Nanobody replacements against a bacterial peptide-methionine (R)-S-oxide reductase

Target reductase: MKKDKEYWKKNLDKMSYEVLRNAATEMPFSGKYNMFFDNGLYKCKGCGNVLFDSKSKFDSGCGWPSFDECIKGSIIYKEDNSLNRKRTEILCSNCDGHLGHVFDDGPTETGLRYCVNSASLNFKKD

Starting nanobody: DVQLVESGGGSVQAGGSLRLSCAASGRTSSIDVYAWFRQAPGKEREFVVAIMRDGSRTSYADSVKGRFTISVDNAKDTVYLQMNSLKPEDTAVYYCAAMRLDPGGGAVEMYWGLGTQVTVSS

Co-folded model of the target and the binder:
């Protein structure tokens, strides 16, 4: 899905625009989904692509929504070598919106921690 | 490693004020965010406020907005929480936290102090 910058500025609040399009990070602990565990699906706030199931959400204590797996095919992974550290950036596969990063320090059977900005997500309750 | 030591807790009457301090030591230049959390008896630890170490952004829980102010003095590696108009429901152990962020959203390390008691009597 390709849209120009004016489309995203019109259709996203400022924080969501900065996260999805400019790879900004929301303040830890400030996001509405950080300590939110209702049953449902998490969609890309930019394009509506389904990214995570609430069943994969866990409390990491890190200040952002955390998931131990994603919906298959929903995430693009990119190497991020900023600040002399190797990290894996995660993006929405449909609109290329920045979501956050994935780490291999997860506490569950997958061993993964998808660390996602609330500002990149929209929740749909079951 | 980073060590955090809170101080300034105590007892006050409702409507009063307290100022908490959190002195950080160790690898403090690696810290990106300071925060305060609190835990009342029988309740889960809850977020109170966070600040970027460079002072650029702050975020307050709705329950304390307008009454509490966070600040940081990086020359002293010290974080302050000014608590005004205190209410009995603010009674809790207050914990300082420090966090190193990866740019782009991943917390890498999180450090906690031992806490300081705040008691607000009616």
């Amino acid at each position: 899905m390709k849209k120009d910058k004016e489309y995203w500025k019109k259709n996203l609040d400022k924080m969501s625009y900065e996260v999805l399009r400019n790879a900004a990070t929301e303040m830890p602990f400030s996001g509405k989904y950080n300590m939110f565990f209702d049953n449902g699906l998490y969609k890309c706030k930019g394009c509506g692509n389904v990214l995570f199931d609430s069943k994969s959400k866990f409390d990491s204590g890190c200040g952002w929504p955390s998931f131990d797996e994603c919906i298959k095919g929903s995430i693009i992974y990119k190497e991020d070598n900023s600040l002399n550290r190797k990290r894996t950036e995660i993006l929405c596969s449909n609109c290329d919106g920045h979501l956050g990063h994935v780490f291999d320090d997860g506490p569950t059977e997958t061993g993964l921690r998808y660390c996602v900005n609330s500002a990149s997500l929209n929740f749909k309750k079951d | 490693d980073v060590q955090l030591v809170e101080s300034g807790g105590g007892s006050v009457q409702a409507g009063g004020s307290l100022r908490l301090s959190c002195a950080a030591s160790g690898r403090t230049s690696s810290i990106d965010v300071y925060a305060w959390f609190r835990q009342a008896p029988g309740k889960e630890r809850e977020f109170v406020v966070a600040i970027m170490r460079d002072g650029s952004r702050t975020s307050y829980a709705d329950s304390v907005k307008g009454r509490f102010t966070i600040s940081v003095d990086n020359a002293k590696d010290t974080v302050y929480l000014q608590m005004n108009s205190l209410k009995p429901e603010d009674t809790a152990v207050y914990y300082c936290a420090a966090m190193r962020l990866d740019p782009g959203g991943g917390a890498v390390e999180m450090y906690w102090g031992l806490g300081t008691q705040v008691t607000v009597s009616s």

The site centred on target loops carrying Met27, Pro28, Phe29, Cys62 and Trp64, beside strands bearing Arg87, His101 and Phe103. The binder's CDR3 reached across it, while CDR1, CDR2 and two framework phenylalanines met the Met27 to Phe29 stretch. Numbering is sequential along each chain, not by an antibody scheme, and residues are the binder's unless marked as the target's. All structures and binding outcomes were computed, with no experiment behind them.

The first mutant was p.Met52Tyr + p.Gly104Leu + p.Ala107Trp. Met52 in CDR2 lay against target Met27; in CDR3, Gly104 made a backbone hydrogen bond to target His101 and Ala107 touched target Cys62. The set seemed to help predicted binding and became the current lead. Tyr52 kept its contact, Leu104 rested on target Arg87, and Trp107 only grazed the surface. Gly106 and Val108 gained contacts as others were lost, suggesting that CDR3 had resettled.

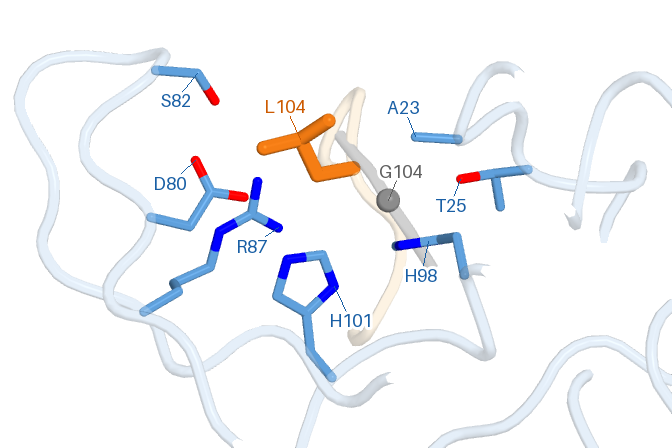
Replacement p.Gly104Leu near target Arg87 and His101, with the old side chain gray, the new one orange and target residues blue. Here and below, any dashes link polar atoms that lie close in one sampled model; the description keeps to bonds found in a majority of the models.

In p.Val33Tyr + p.Gly105Gln, Val33 of CDR1 had touched target Met27, and Gly105 had skimmed target Arg87 and Phe103. The pair was expected to lower affinity and was dropped. Tyr33 added target Pro28, and the Gln105 backbone bonded to target Arg113. These gains did not explain the decline.

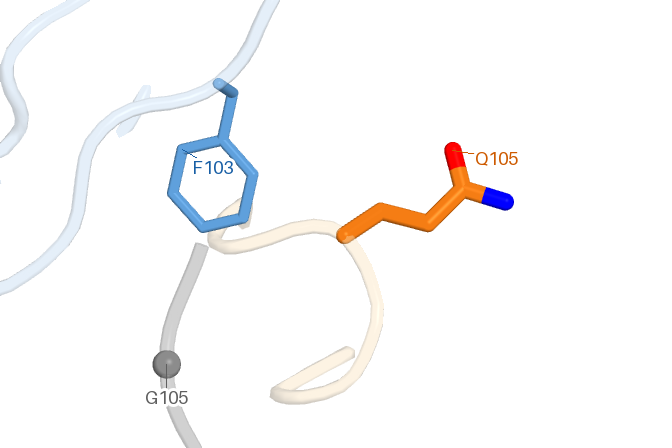
Replacement p.Gly105Gln near target Phe103, with the old binder laid onto the new pose.

Next came p.Ile31Thr + p.Val33Ile + p.Val108Thr. Ile31 in CDR1 had no steady contact, Val33 met target Met27, and Val108 covered target Pro28 and Trp64. This left a weaker predicted binder. Thr31 stayed free, Ile33 added target Pro28, and Thr108 bonded to the target Cys62 backbone. Positions 99 and 108 both lost packing, which may have outweighed that bond.

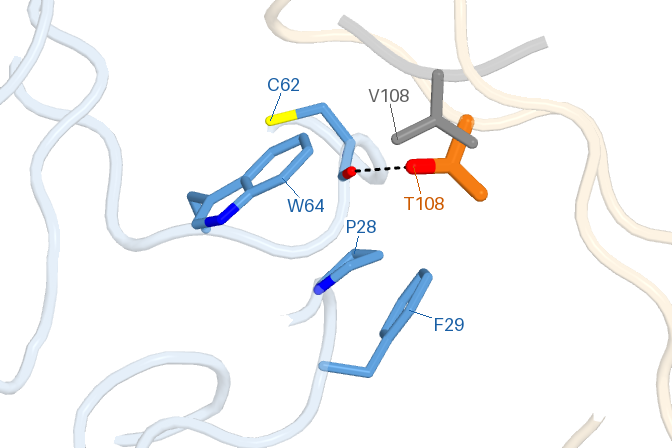
Replacement p.Val108Thr among target Pro28, Phe29, Cys62 and Trp64.

Before p.Arg57Leu + p.Leu101Tyr + p.Leu104Phe, Arg57 in CDR2 bonded to the target Thr25 backbone and lay along target Met27, while the leucines touched target Pro28 and Arg87 respectively. The combination seemed to hurt modelled binding. No reliable pose emerged, so new contacts could not be read. Losing the arginine's hydrogen bond or crowding CDR3 with rings were both possible causes.

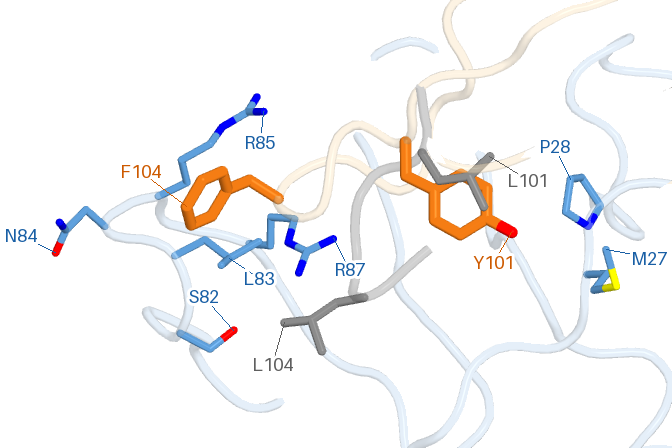
Replacements p.Leu104Phe + p.Leu101Tyr near target Pro28 and Arg87, with the mutant laid onto the earlier pose.

The mutant p.Val33Ile + p.Met99Ile + p.Val108Thr revisited both valines and changed Met99 in CDR3, which had rested on target Pro28 and Phe29. It was expected to raise affinity and became the current lead. Ile33 reached target Met27 and Pro28, and Ile99 kept only target Phe29. Thr108 bonded to the target Cys62 backbone, this time retaining the valine's packing. Threonine offers valine's shape plus a hydroxyl, and Ile99 may have let it use both, although this mutant also differed from the earlier one in keeping Ile31.

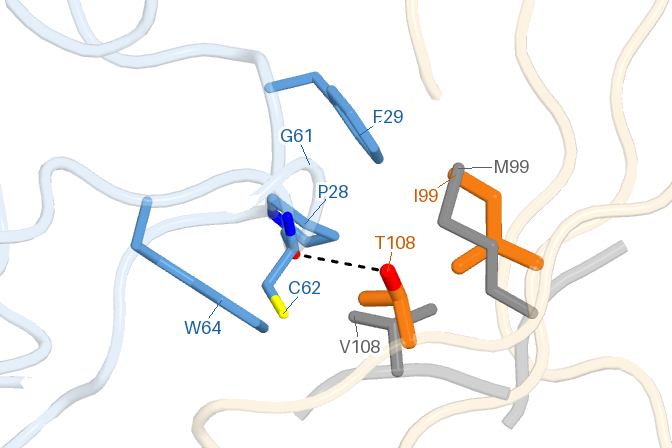
Replacements p.Val108Thr + p.Met99Ile near target Pro28, Phe29, Cys62 and Trp64.

With p.Gly106Tyr + p.Met110Ala, the outgoing glycine had a backbone bond to target Arg113, and the methionine lay on target Phe29. The result was a weaker binder in the model. Tyr106 touched target Thr25, Trp64, His101 and Cys115 and bonded to the histidine, but Ala110 made no steady contact. Uncovering the target phenylalanine may have cost more than the tyrosine supplied.

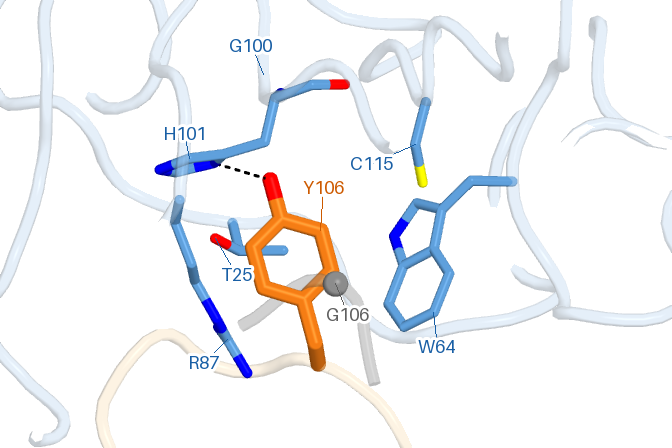
Replacement p.Gly106Tyr near target Trp64, His101 and Cys115, with the old binder laid onto the new pose.

In p.Leu101Tyr + p.Gly105Glu, the leucine had touched target Pro28 and the glycine had brushed target Arg87 and Phe103. The pair appeared to harm predicted binding. Tyr101 moved to target Trp64. Glu105 made a backbone bond to target Arg113 but brought its negative charge close to target Asp105, a likely repulsion.

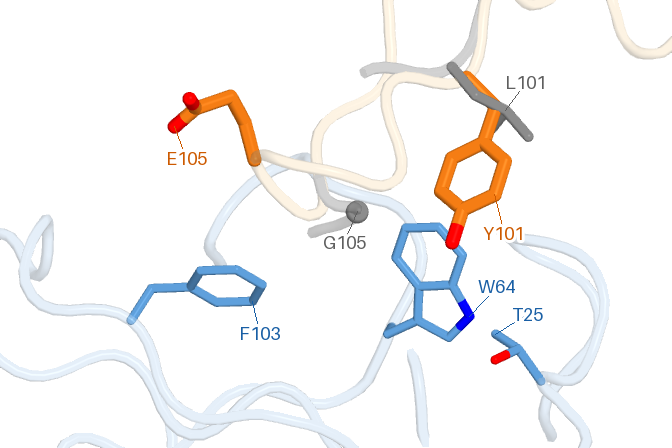
Replacements p.Gly105Glu + p.Leu101Tyr near target Thr25, Trp64 and Phe103, with the old binder laid onto the new pose.

The next set was p.Tyr52Glu + p.Gly105Gln + p.Gly106Met + p.Met110Leu. Tyr52 had lain on target Met27, Gly105 had made only glancing contact, Gly106 had bonded to target Arg113, and Met110 had covered target Phe29. Affinity was expected to rise, and this became the current lead. Gln105 touched target Thr25 and Trp64 and bonded to target Arg87, Met106 met target Phe103, and Leu110 held target Phe29. Glu52 made little contact. Neutral, flexible side chains probably filled space the glycines had left empty, though no replacement was isolated.

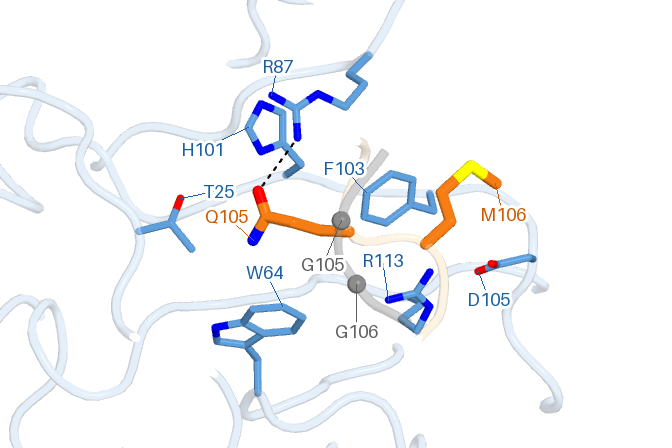
Replacements p.Gly106Met + p.Gly105Gln near target Trp64, Arg87 and Phe103, with the old binder laid onto the new pose.

Within CDR3, p.Ile99His + p.Leu101Lys + p.Pro103Ile + p.Leu110Phe changed both residues 99 and 110 on target Phe29, a leucine grazing target Pro28 and Trp64, and a proline grazing target Leu83 and Arg87. It left a far weaker predicted binder. Phe110 kept its contact and Ile103 brushed target Arg85, but His99 and Lys101 found no steady partner. Polar side chains probably suited this hydrophobic patch poorly.

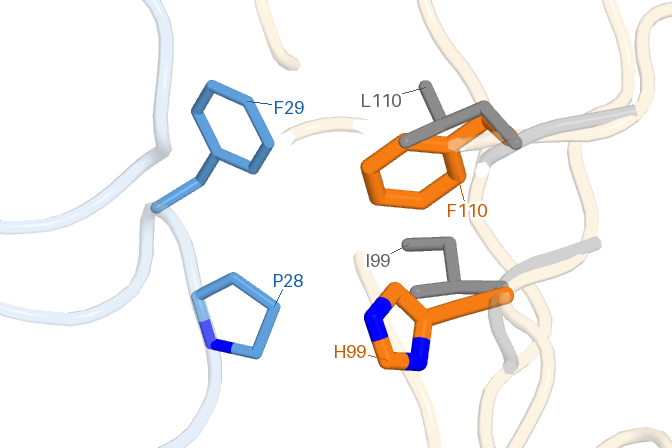
Replacements p.Leu110Phe + p.Ile99His near target Pro28 and Phe29, with the old binder laid onto the new pose.

In CDR2, p.Glu52Ser + p.Ser59Thr altered two residues at the edge of target Met27, with Ser59 also near target Ser30. This seemed to hurt computed binding. Ser52 remained peripheral and Thr59 settled against target Ser30, which offered no explanation.

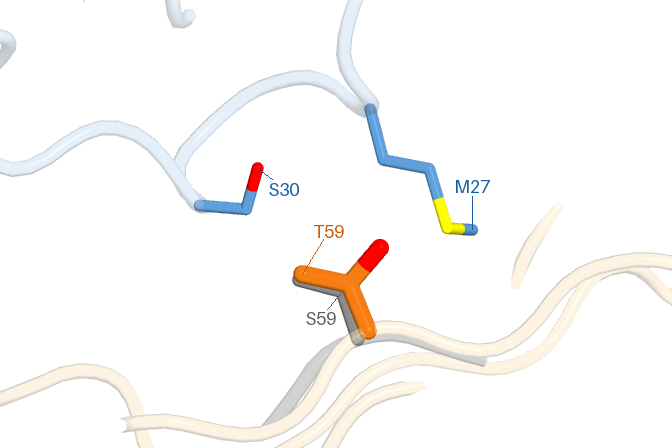
Replacement p.Ser59Thr beside target Met27 and Ser30.

The same two positions changed in p.Glu52Gln + p.Ser59Asn + p.Thr108Ile, along with a threonine that touched target Cys62 and Trp64 and bonded to the target backbone at Gly61 and Cys62. Affinity was expected to fall sharply. Gln52 stayed peripheral, Asn59 met target Ser30, and Ile108 spread onto target Pro28 and Phe29. Without a hydroxyl it lost both hydrogen bonds, which extra packing may not have repaid.

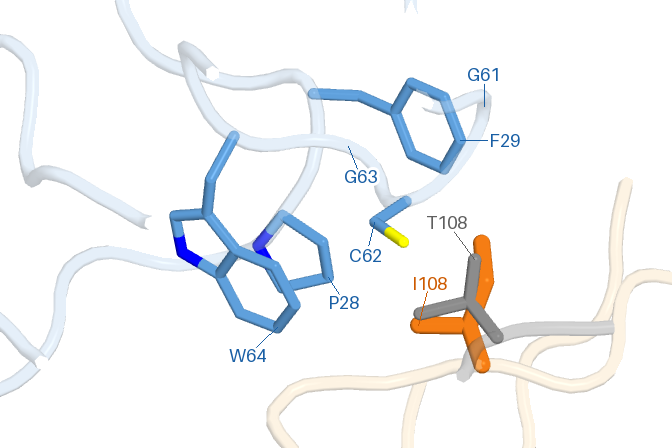
Replacement p.Thr108Ile among target Pro28, Phe29, Gly61, Cys62 and Trp64.

Then came p.Ile33Val + p.Leu104Gly + p.Met106Tyr + p.Trp107Gly. Ile33 had covered target Met27 and Pro28, Leu104 target Leu83, Arg85 and Arg87, and Met106 target Phe103; Trp107 had skimmed target Cys62. The model gave a weaker binder. Val33, Tyr106 and Gly107 kept those contacts, and Tyr106 added a backbone bond to target Arg113. Gly104 lost the leucine's packing and its backbone bond to target Arg87. That loss and a floppier loop were plausible causes.

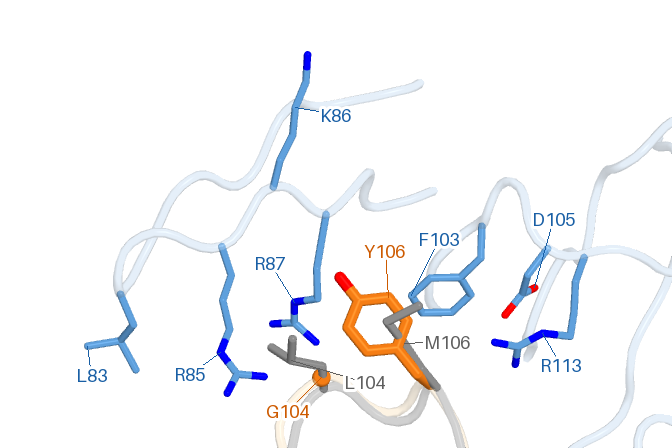
Replacements p.Met106Tyr + p.Leu104Gly near target Leu83, Arg85, Arg87 and Phe103.

In p.Ile51Phe + p.Arg57His + p.Leu104Met + p.Leu110Ile, Ile51 of CDR2 had grazed target Met27, Arg57 had bonded to target Thr25, and the leucines had covered the target Leu83 patch and Phe29 respectively. The set seemed to hurt predicted binding badly. Phe51, Met104 and Ile110 preserved their contacts. The shorter His57 still touched target Met27 but lost the hydrogen bond, a possible cause, and Thr108 lost its bond to target Gly61.

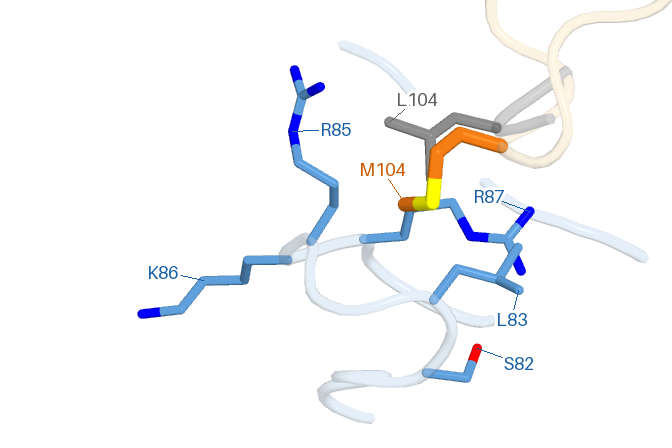
Replacement p.Leu104Met beside target Leu83, Arg85 and Arg87.

The mutant p.Arg100Gln + p.Asp102Thr removed two CDR3 charges. Neither residue held a steady contact by then, although Asp102 had originally formed a salt bridge with target Arg85. The pair was expected to raise affinity and became the current lead. Neither new residue engaged the target, but Trp107 bonded to target Asp105, and Thr108 traded its bond to target Gly61 for packing on target Pro28 and Phe29. The benefit was presumably indirect, through loop shape.

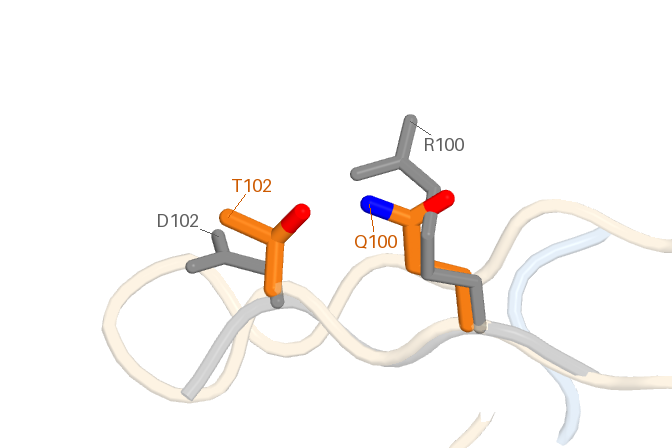
Replacements p.Arg100Gln + p.Asp102Thr, with no target residue close enough to draw.

With p.Glu52Gly + p.Leu101Trp, the glutamate had only brushed target Met27, and the leucine target Pro28 and Trp64. This left a much weaker modelled binder. Gly52 stayed marginal, while Trp101 pressed on target Thr25, Pro28 and Trp64. Trp107 lost its bond to target Asp105, so the large ring may have disturbed the loop.

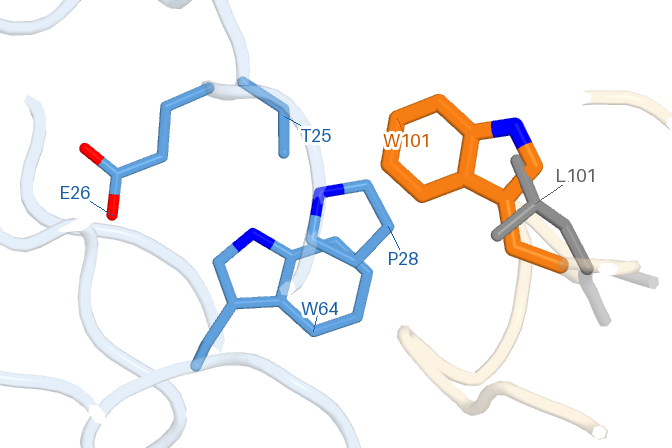
Replacement p.Leu101Trp near target Thr25, Pro28 and Trp64.

For p.Glu52Asp + p.Met106Tyr, the glutamate was still peripheral, while Met106 now lay among target Trp64, His101, Phe103 and Cys115, with a backbone bond to target Arg113. The pair appeared very damaging to predicted binding. Asp52 made little contact. Tyr106 bonded to target Arg87 and His101, but the backbone bonds from position 106 to target Arg113 and from Pro103 to target Arg87 disappeared. A rigid ring may have fitted less well than methionine, though a contribution from losing Glu52 could not be excluded.

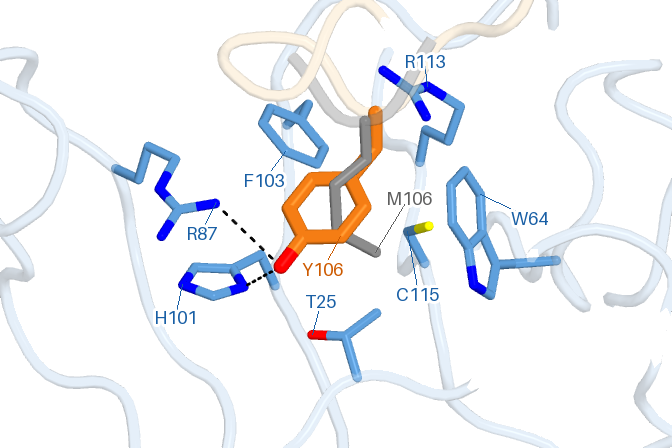
Replacement p.Met106Tyr among target Trp64, Arg87, His101, Phe103 and Cys115.

In p.Ile31Thr + p.Glu109Thr, neither original residue, in CDR1 or CDR3, steadily touched the target. The pair was expected to increase affinity and became the current lead. Neither threonine made steady contact either, so the interface did not explain the gain.

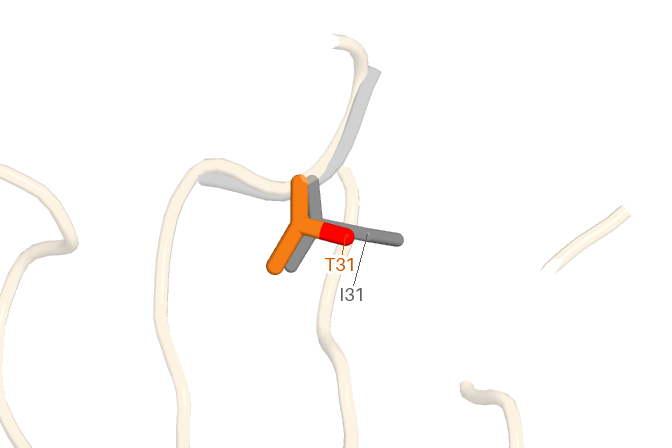
Replacement p.Ile31Thr, with no target residue close enough to draw.

The mutant p.Thr58Ile + p.Pro103Arg changed a CDR2 residue skimming target Met27 and a proline whose backbone bonded to target Arg87. It left an about equally good predicted binder and was not kept. Ile58 stayed marginal and Arg103 preserved the bond, which evidently did not require proline.

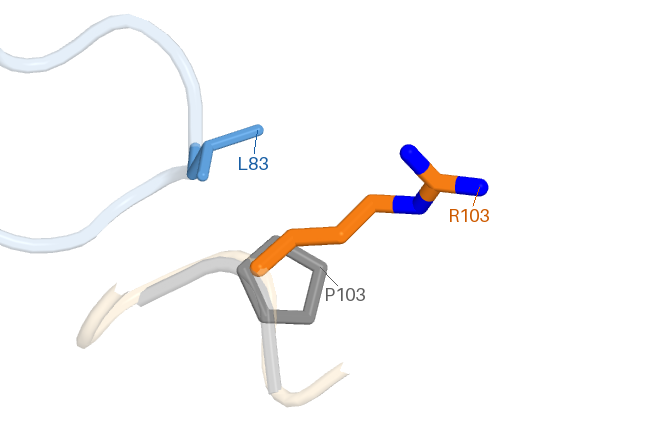
Replacement p.Pro103Arg near target Leu83.

The best design was therefore the lead that acquired p.Ile31Thr + p.Glu109Thr. It was predicted to bind far better than the starting nanobody, with a confidently modelled interface.

Final nanobody: DVQLVESGGGSVQAGGSLRLSCAASGRTSSTDIYAWFRQAPGKEREFVVAIERDGSRTSYADSVKGRFTISVDNAKDTVYLQMNSLKPEDTAVYYCAAIQLTPLQMWTTLYWGLGTQVTVSS

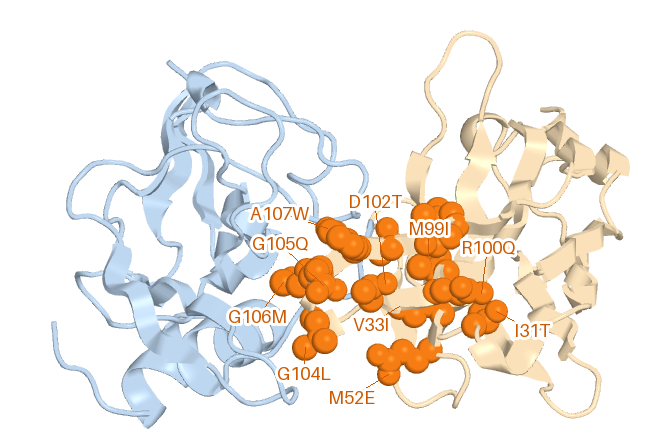
The whole final complex, with the target pale blue, the binder pale orange and side chains that differ from the start as orange spheres.

The predictions favored hydrophobic cover over target Met27, Pro28 and Phe29, supplied by Ile33, Phe37, Phe47, Ala50, Ile99, Leu101 and Leu110. They also favored hydrogen bonds to the target backbone, from the long Arg57 to target Thr25 and from the compact Thr108 to target Cys62. Across CDR3, the preferred arrangement put Leu104 on target Leu83 and Arg85, neutral Gln105 beside flexible Met106 on the target Trp64, His101 and Phe103 surface, and Trp107 bonded to target Asp105. The binder's backbone engaged target Arg87 and Arg113, and uncharged polar residues suited positions 100, 102 and 109.

The predictions disfavored mutants with rings or lysine at 101, tyrosine at 106, an acid at 105, histidine at 99, or shortened side chains at 57, 104 or 110. Every mutant that gave up Glu52 also fared worse, despite its slight contact. Because replacements always came in groups, these preferences remained inferences, and extra contacts alone were a poor guide to predicted affinity.